A nanobody against a DUF6455 domain

The starting design is a nanobody modelled against the helical surface of a DUF6455 domain-containing protein from Rhodobacterales. Every structure and binding outcome here comes from computation, not experiment. Residues are numbered sequentially along each chain, without an antibody numbering scheme.

Target: MDGSPDRLGDLSRHFWLARSVARVMGLNLSECIARGKLTEDQYARMITRCRAGGCAVMCEAWLATQTSRCDKAPSHCAIAEDLNRLAK

Starting design: QVQLVESGGGLVQAGGSLRLSCAASGSLYGISFTGWYRQAPGKQRELVAVIFRSGTTLYADSVEGRSTISSDNAKNTVYLQLSSLKPEDTAVYYCNALVLVRGRPRIFGEYWGQGTQVTVSS

The predicted pose of the binder on its target:
Amino acid sequence: MDGSPDRLGDLSRHFWLARSVARVMGLNLSECIARGKLTEDQYARMITRCRAGGCAVMCEAWLATQTSRCDKAPSHCAIAEDLNRLAK
Amino acid sequence: QVQLVESGGGLVQAGGSLRLSCAASGSLYGISFTGWYRQAPGKQRELVAVIFRSGTTLYADSVEGRSTISSDNAKNTVYLQLSSLKPEDTAVYYCNALVLVRGRPRIFGEYWGQGTQVTVSS
């Protein structure tokens, strides 16, 4: 099995998920690009990894329960390493 | 001050094609990425396609194979070509862009257009 599922998750869903998890961690991904912490190509690759991660339903459930900021990305998140690096 | 203006919408028969444009104007130095979104009545806005300044593109499954997003950076304009249109493509289409509004220091702003209506009849 290659590193992605038979088809990628929905673009709109995962674009929103990635930005939403980032917001719970106190990150604004557009600001990360503006400050040079994240390149445009890195952002595109993050979204593709998020779509390939197979965790959308779990991620949506996790987001629905968050009431305060988290210091680290949730363990289910396919882009956890990227998000944790940006949060440093 | 930056403004995004969508154009190219209209009424089209199923199976037809449309080319949407998103033109950025005002005091800007470039566009980092542009996303095309759409919102059908009673539905949530959904991201359809994205193009980055590097030329990298991403497509939603709903339009993959039937759409092409492209850019003319000299004109600060992004295009979305839609083909094989279906009634379910009926929506207001919006562009959203991360725009470089000052070069030194580098300052970005995120902007939305006001939308263009696409109506696909059966």

The binder's framework residue Leu47 lies against target Leu11, Ser12 and Phe15, while binder Phe33, Phe52 and Leu58 cover a largely nonpolar stretch including target Ile33, Tyr43, Ala44 and Ile47. Around them, CDR1 and CDR2 hydrogen-bond to target Glu40 and Asp41, and binder Asp61 and Glu110 form salt bridges with target Arg51 and Arg19, respectively. This is the first working design, against which mutations are compared until another replaces it.

The first trial makes F52E and L58Y in CDR2. Binder Phe52 rests on target Glu40, Tyr43 and Ala44, and Leu58 on target Leu11 and Ile47. The variant is predicted to bind far more loosely and has no reliable pose. A carboxylate beside target Glu40 could be repelled, and tyrosine may fit the leucine's site poorly.

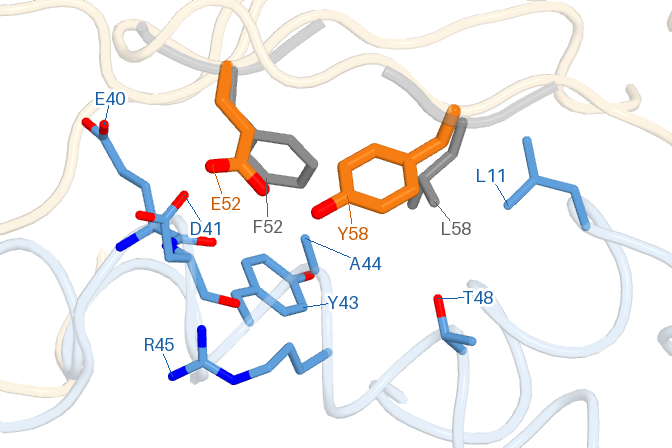
F52E and L58Y on the earlier pose near target Leu11, Glu40 and Tyr43, with old side chains gray, new ones orange and target residues blue. Only one of the repeated predictions is pictured each time, with dashes for its possible hydrogen bonds; the text follows the consensus of the predictions, so the two can differ.

Next come F108L and E110A in CDR3, where Phe108 contacts target Ala34 and Glu110 pairs with target Arg19. Predicted binding deteriorates sharply, and the placement becomes uncertain. The pair removes a ring and a charge together, so neither loss can be blamed alone.

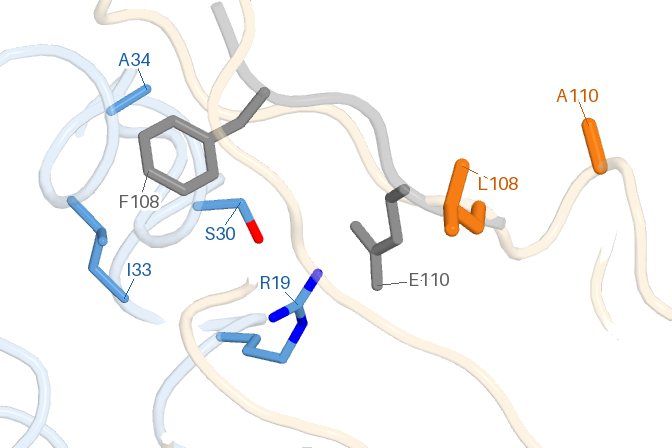
F108L and E110A on the earlier pose, near target Arg19 and Ala34.

F52I and L98F replace the ring lying on target Tyr43 and a CDR3 leucine touching target Ser30 and Ile33. On this prediction, binding becomes much weaker, with no dependable pose. Both positions stay hydrophobic, which suggests that shape matters at one or both.

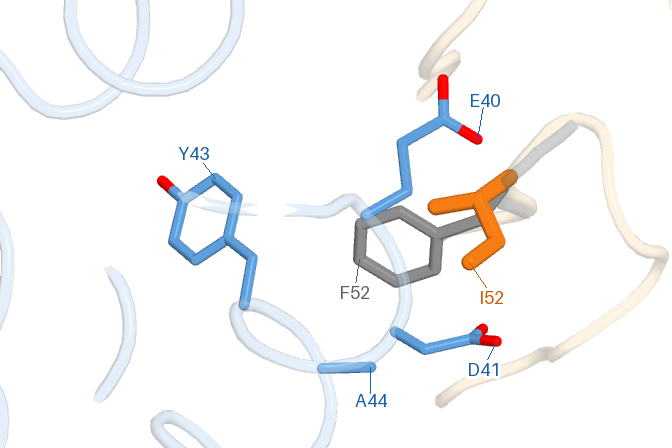
F52I on the earlier pose, beside target Glu40, Tyr43 and Ala44.

F33Y and R53S alter CDR1's Phe33, which sits on target Ile33 and Tyr43, and CDR2's Arg53, which grazes target Glu40. Computed affinity comes out about even, and neither is kept. Tyr33 retains the packing and hydrogen-bonds to target Arg19 and Ser30, while Ser53 bonds to Glu40. The loss of binder Asp61's salt bridge may offset these additions.

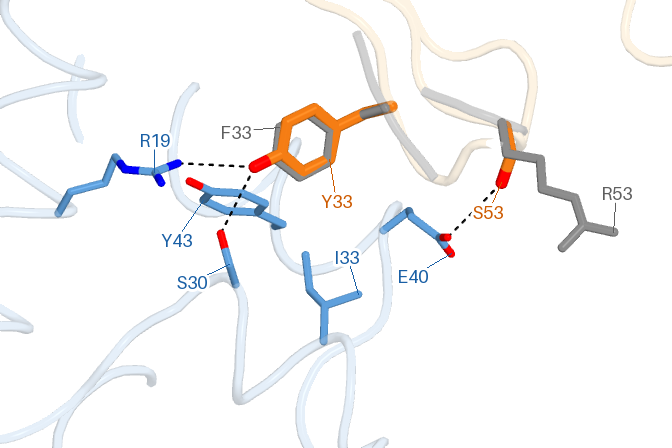
F33Y and R53S among target Arg19, Ser30, Ile33, Glu40 and Tyr43.

R53K changes the same lightly engaged arginine, together with Y59R at a CDR2 residue whose backbone bonds to target Arg51. The variant is expected to bind more loosely. Its pose is too doubtful to read, though a new positive charge near Arg51 could be unfavorable.

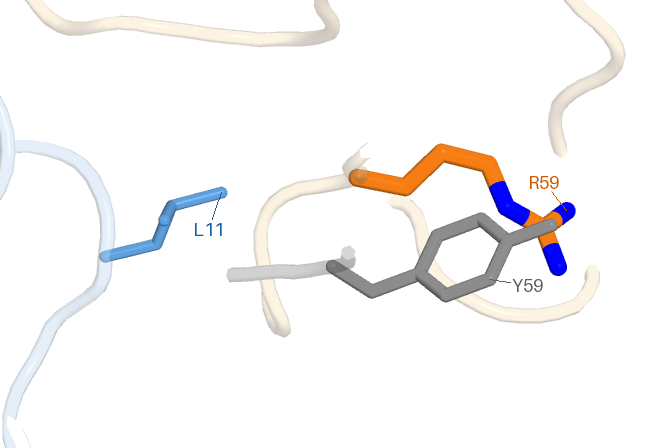
Y59R, shown with target Leu11.

R53L and F108Y again involve the binder residues next to target Glu40 and Ala34. Modelled binding deteriorates greatly, and no trustworthy arrangement emerges. Leucine offers nothing to an acidic neighbor and tyrosine adds a hydroxyl to a nonpolar contact, but either explanation is tentative.

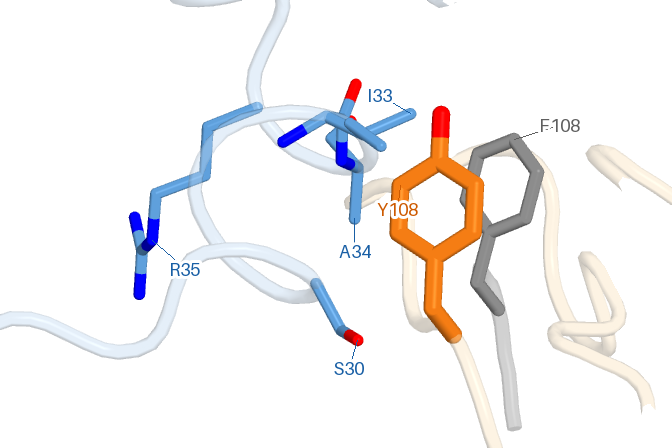
F108Y on the earlier pose, near target Ser30, Ile33 and Ala34.

R106K and E110G change a CDR3 arginine with no lasting target contact and the partner of target Arg19. The prediction is for much weaker binding, without a settled pose. Glycine removes the charge pair and may loosen the loop, which this design might tolerate poorly.

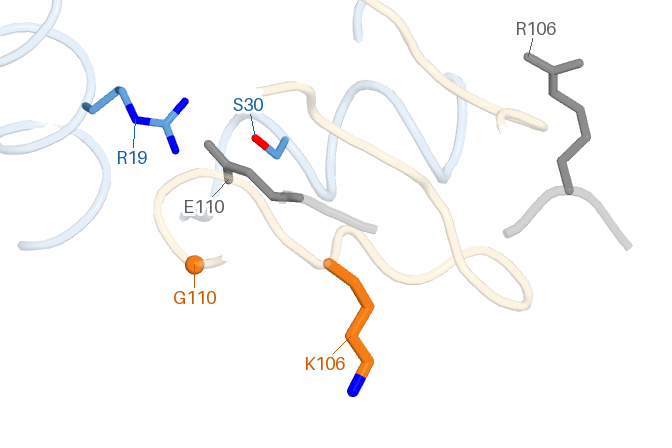
R106K and E110G on the earlier pose, with target Arg19 and Ser30.

S54D and L58W replace CDR2's hydrogen-bond partner for target Asp41 and the leucine on target Leu11 and Ile47. Predicted affinity falls far behind, and the binder cannot be placed with confidence. Aspartate would face an acidic patch, and tryptophan may be too bulky for the leucine's space.

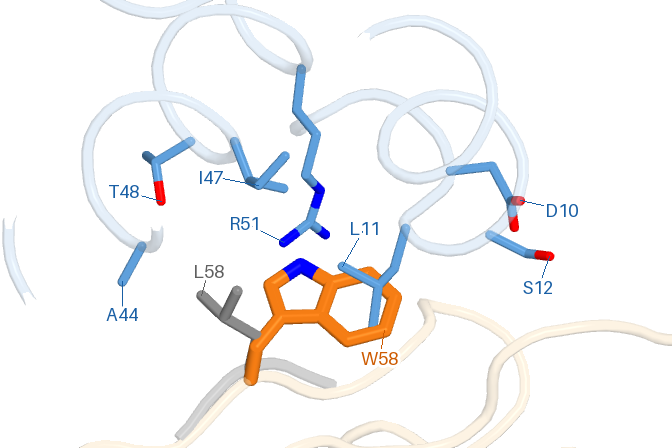
L58W on the earlier pose, among target Leu11, Ala44, Ile47 and Arg51.

Y59R and E110D alter the binder residues that meet target Arg51 and Arg19. The variant is modelled as binding far more loosely, in an uncertain pose. Keeping a negative charge at 110 is not enough here, although Arg59 could account for the decline.

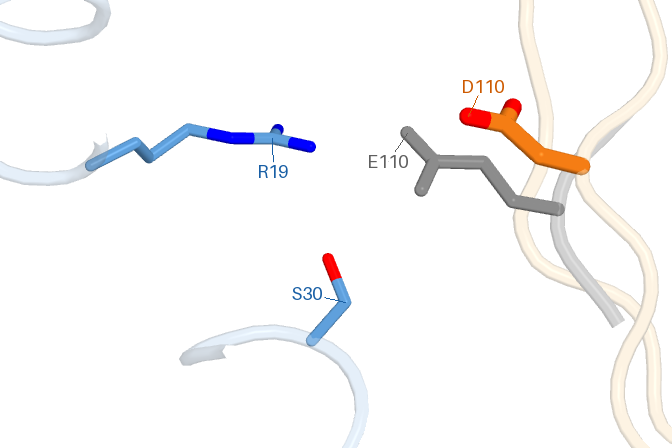
E110D near target Arg19 and Ser30.

F33Y, at the ring on target Ile33 and Tyr43, is now paired with I107E, at a CDR3 position without steady contact. Predicted binding improves, and this becomes the working design. Tyr33 packs as phenylalanine did, Glu107 finds no regular partner, and binder Asp61 loses its salt bridge. These contacts do not explain the gain.

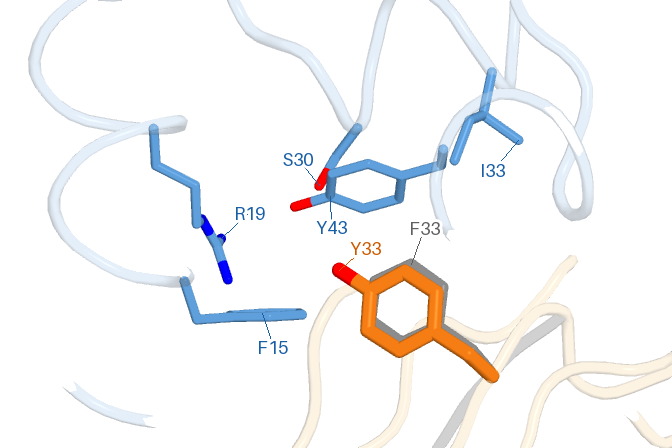
F33Y among target Phe15, Arg19, Ser30, Ile33 and Tyr43.

S32Y and V50P replace a CDR1 serine bonded to target Glu40 and a valine that brushes target Leu11 and Phe15. Binding is predicted to be much weaker, and no reliable pose remains. Tyrosine may crowd the interface, while proline could distort the strand leading into CDR2.

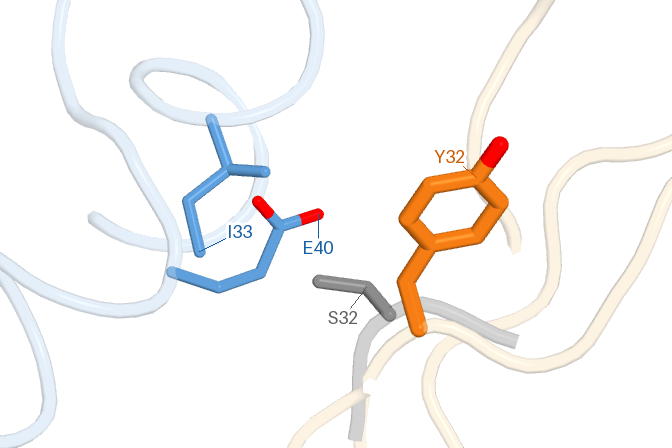
S32Y on the earlier pose, near target Ile33 and Glu40.

S54R and L100R change the serine bonded to target Asp41 and a CDR3 leucine with no stable contact. Computed affinity comes out ahead, and both are carried forward. Arg54 lies against target Glu40 and makes a backbone hydrogen bond with it, while Arg100 forms a salt bridge with target Glu31. The interface shifts as well: binder Ser32 trades Glu40 for Ser30, Tyr33 and Val50 settle on target Phe15, and Phe52 and Leu98 lose some packing. Positive side chains plausibly suit these acidic surroundings, though their shares of the gain are unknown.

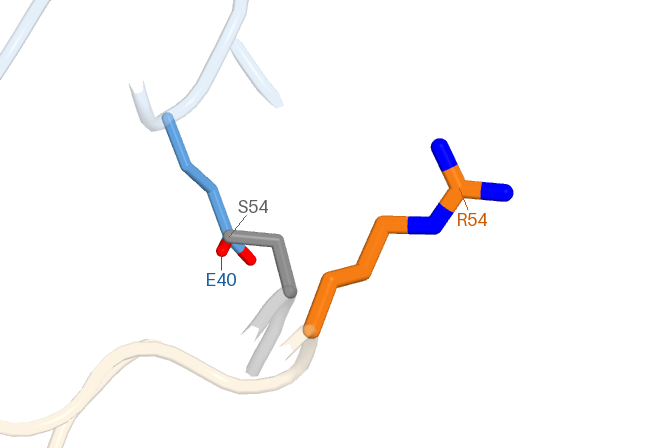
S54R beside target Glu40, with the old binder laid onto the new pose.

R53S and R106G remove one arginine that has a backbone bond to target Glu40 and another that skims target Glu31. The variant is predicted to bind more loosely. Ser53 keeps that bond and adds another to Glu40, and Gly106 remains marginal. Losing positive charge near the acidic residues, or making CDR3 more flexible, may outweigh the added bond.

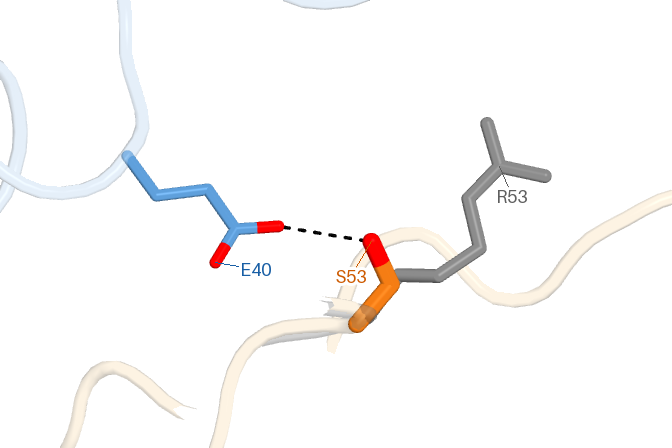
R53S beside target Glu40.

S32K and Y59R replace the serine now bonded to target Ser30 and a tyrosine in slight contact with target Leu11 and Arg51. Expected binding deteriorates sharply. Lys32 only grazes target Ala34 and Glu40, and Arg59 only Leu11. A hydrogen bond thus goes unreplaced, perhaps because lysine is too long for the site.

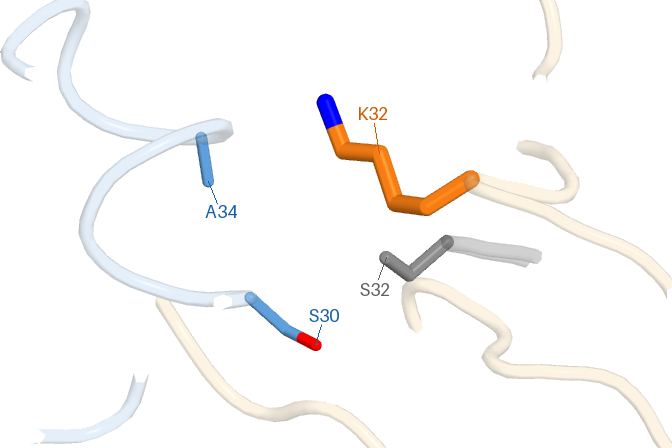
S32K near target Ser30 and Ala34.

S32R and G55N change that same serine and a CDR2 glycine at the edge of target Glu40. On this prediction, binding is weaker. Arg32 forms a salt bridge with Glu40, while Asn55 has no steady partner. Binder Tyr33 moves toward target Ser30, Ile33 and Tyr43, it and Val50 leave target Phe15, and Arg53 loses its backbone bond. The rearrangement seems to cost more than the salt bridge supplies.

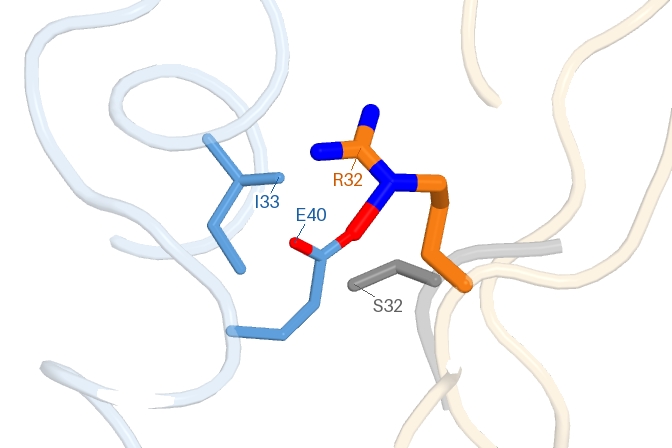
S32R near target Ile33 and Glu40, with the old binder laid onto the new pose.

T57A and L98D alter a CDR2 threonine with no regular contact and a leucine now only loosely touching target Arg19 and Ser30. Predicted affinity comes out ahead, giving a new working design. Ala57 stays disengaged, but Asp98 hydrogen-bonds to Ser30. Binder Ser32 also packs against Ser30, Glu107 meets target Glu31, and Phe108 gains a backbone bond to target Asn28, though Ala60 leaves target Leu11. Aspartate probably suits this polar spot better than leucine, but Ala57 may contribute too.

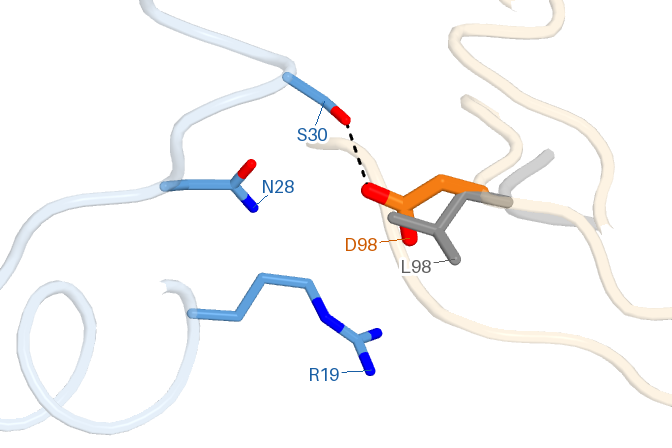
L98D among target Arg19, Asn28 and Ser30.

S32V and E107D change the binder residues lying on target Ser30 and Glu31. The variant is modelled as binding about as tightly as the working design and is not kept. Val32 exchanges the hydrogen bond for packing on target Ser30 and Ile33. Asp107 disengages, and binder Arg100's salt bridge and Phe108's backbone bonds disappear. A compact residue apparently fits at 32 even without a hydroxyl.

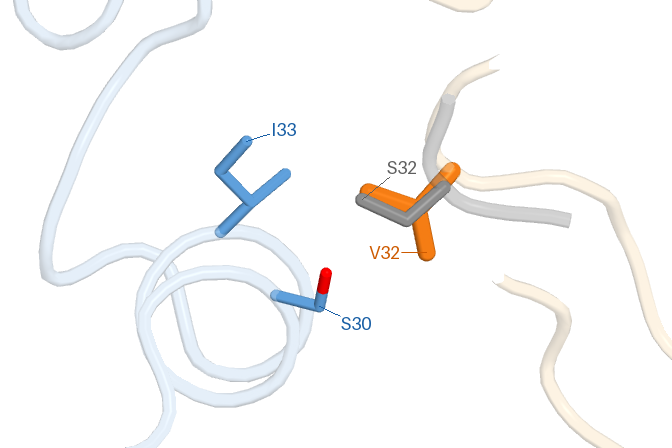
S32V beside target Ser30 and Ile33.

L58M and E110S replace the leucine on target Leu11, Ala44 and Ile47 and the glutamate paired with target Arg19. Predicted binding holds steady, so the working design stands. Met58 keeps the leucine's contacts and reaches target Phe15. Ser110 has no stable partner, but binder Asp98 packs on target Ser30 and Glu107 bonds to target Asn28. The Arg19 salt bridge appears dispensable in this setting, perhaps because these contacts compensate.

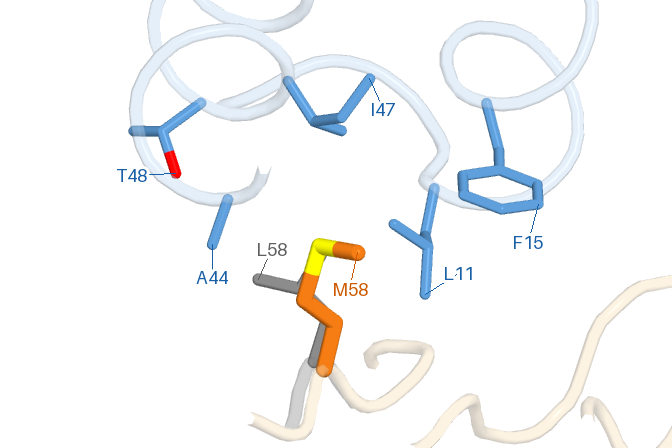
L58M among target Leu11, Phe15, Ala44 and Ile47.

The best design overall carries F33Y, S54R, T57A, L98D, L100R and I107E, and is predicted to bind far better than the start. In its confidently modelled interface, Tyr33 bonds to target Arg19 and Asp61 again pairs with target Arg51, although binder Glu46 lies near the like-charged target Asp10.

Final design: QVQLVESGGGLVQAGGSLRLSCAASGSLYGISYTGWYRQAPGKQRELVAVIFRRGTALYADSVEGRSTISSDNAKNTVYLQLSSLKPEDTAVYYCNADVRVRGRPREFGEYWGQGTQVTVSS

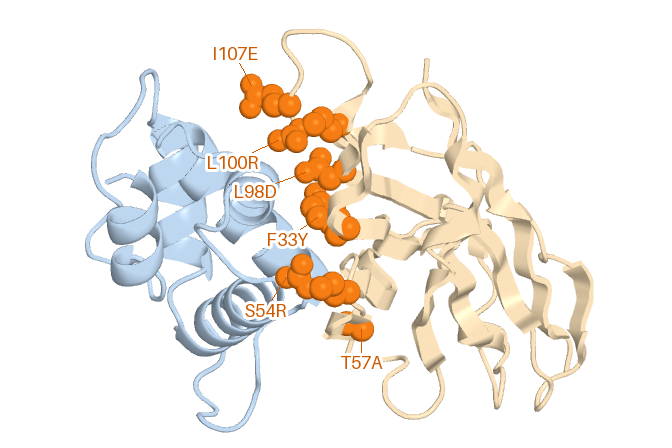
The whole final complex, with the target pale blue, the binder pale orange and side chains that differ from the start as orange spheres.

For this target, the predictions favor a closely fitted nonpolar center: binder Leu47 and Tyr33 on target Phe15, Phe52 on target Ile33 and Tyr43, and leucine or methionine at 58 over target Leu11 and Ile47. Around it, they favor arginines at 53, 54 and 100 by target Glu40 and Glu31, a compact residue at 32 and aspartate at 98 by target Ser30, and Phe108 along target Asn28 to Glu31. Glu110 complements target Arg19, though serine can serve alongside Met58 in the mature interface. They disfavor long or bulky side chains at 32, aromatic rings at 58, arginine at 59, proline at 50, acids at 52 or 54, and replacing Phe52 or Phe108. Since all mutations were tried in pairs, these preferences remain inferences about individual positions.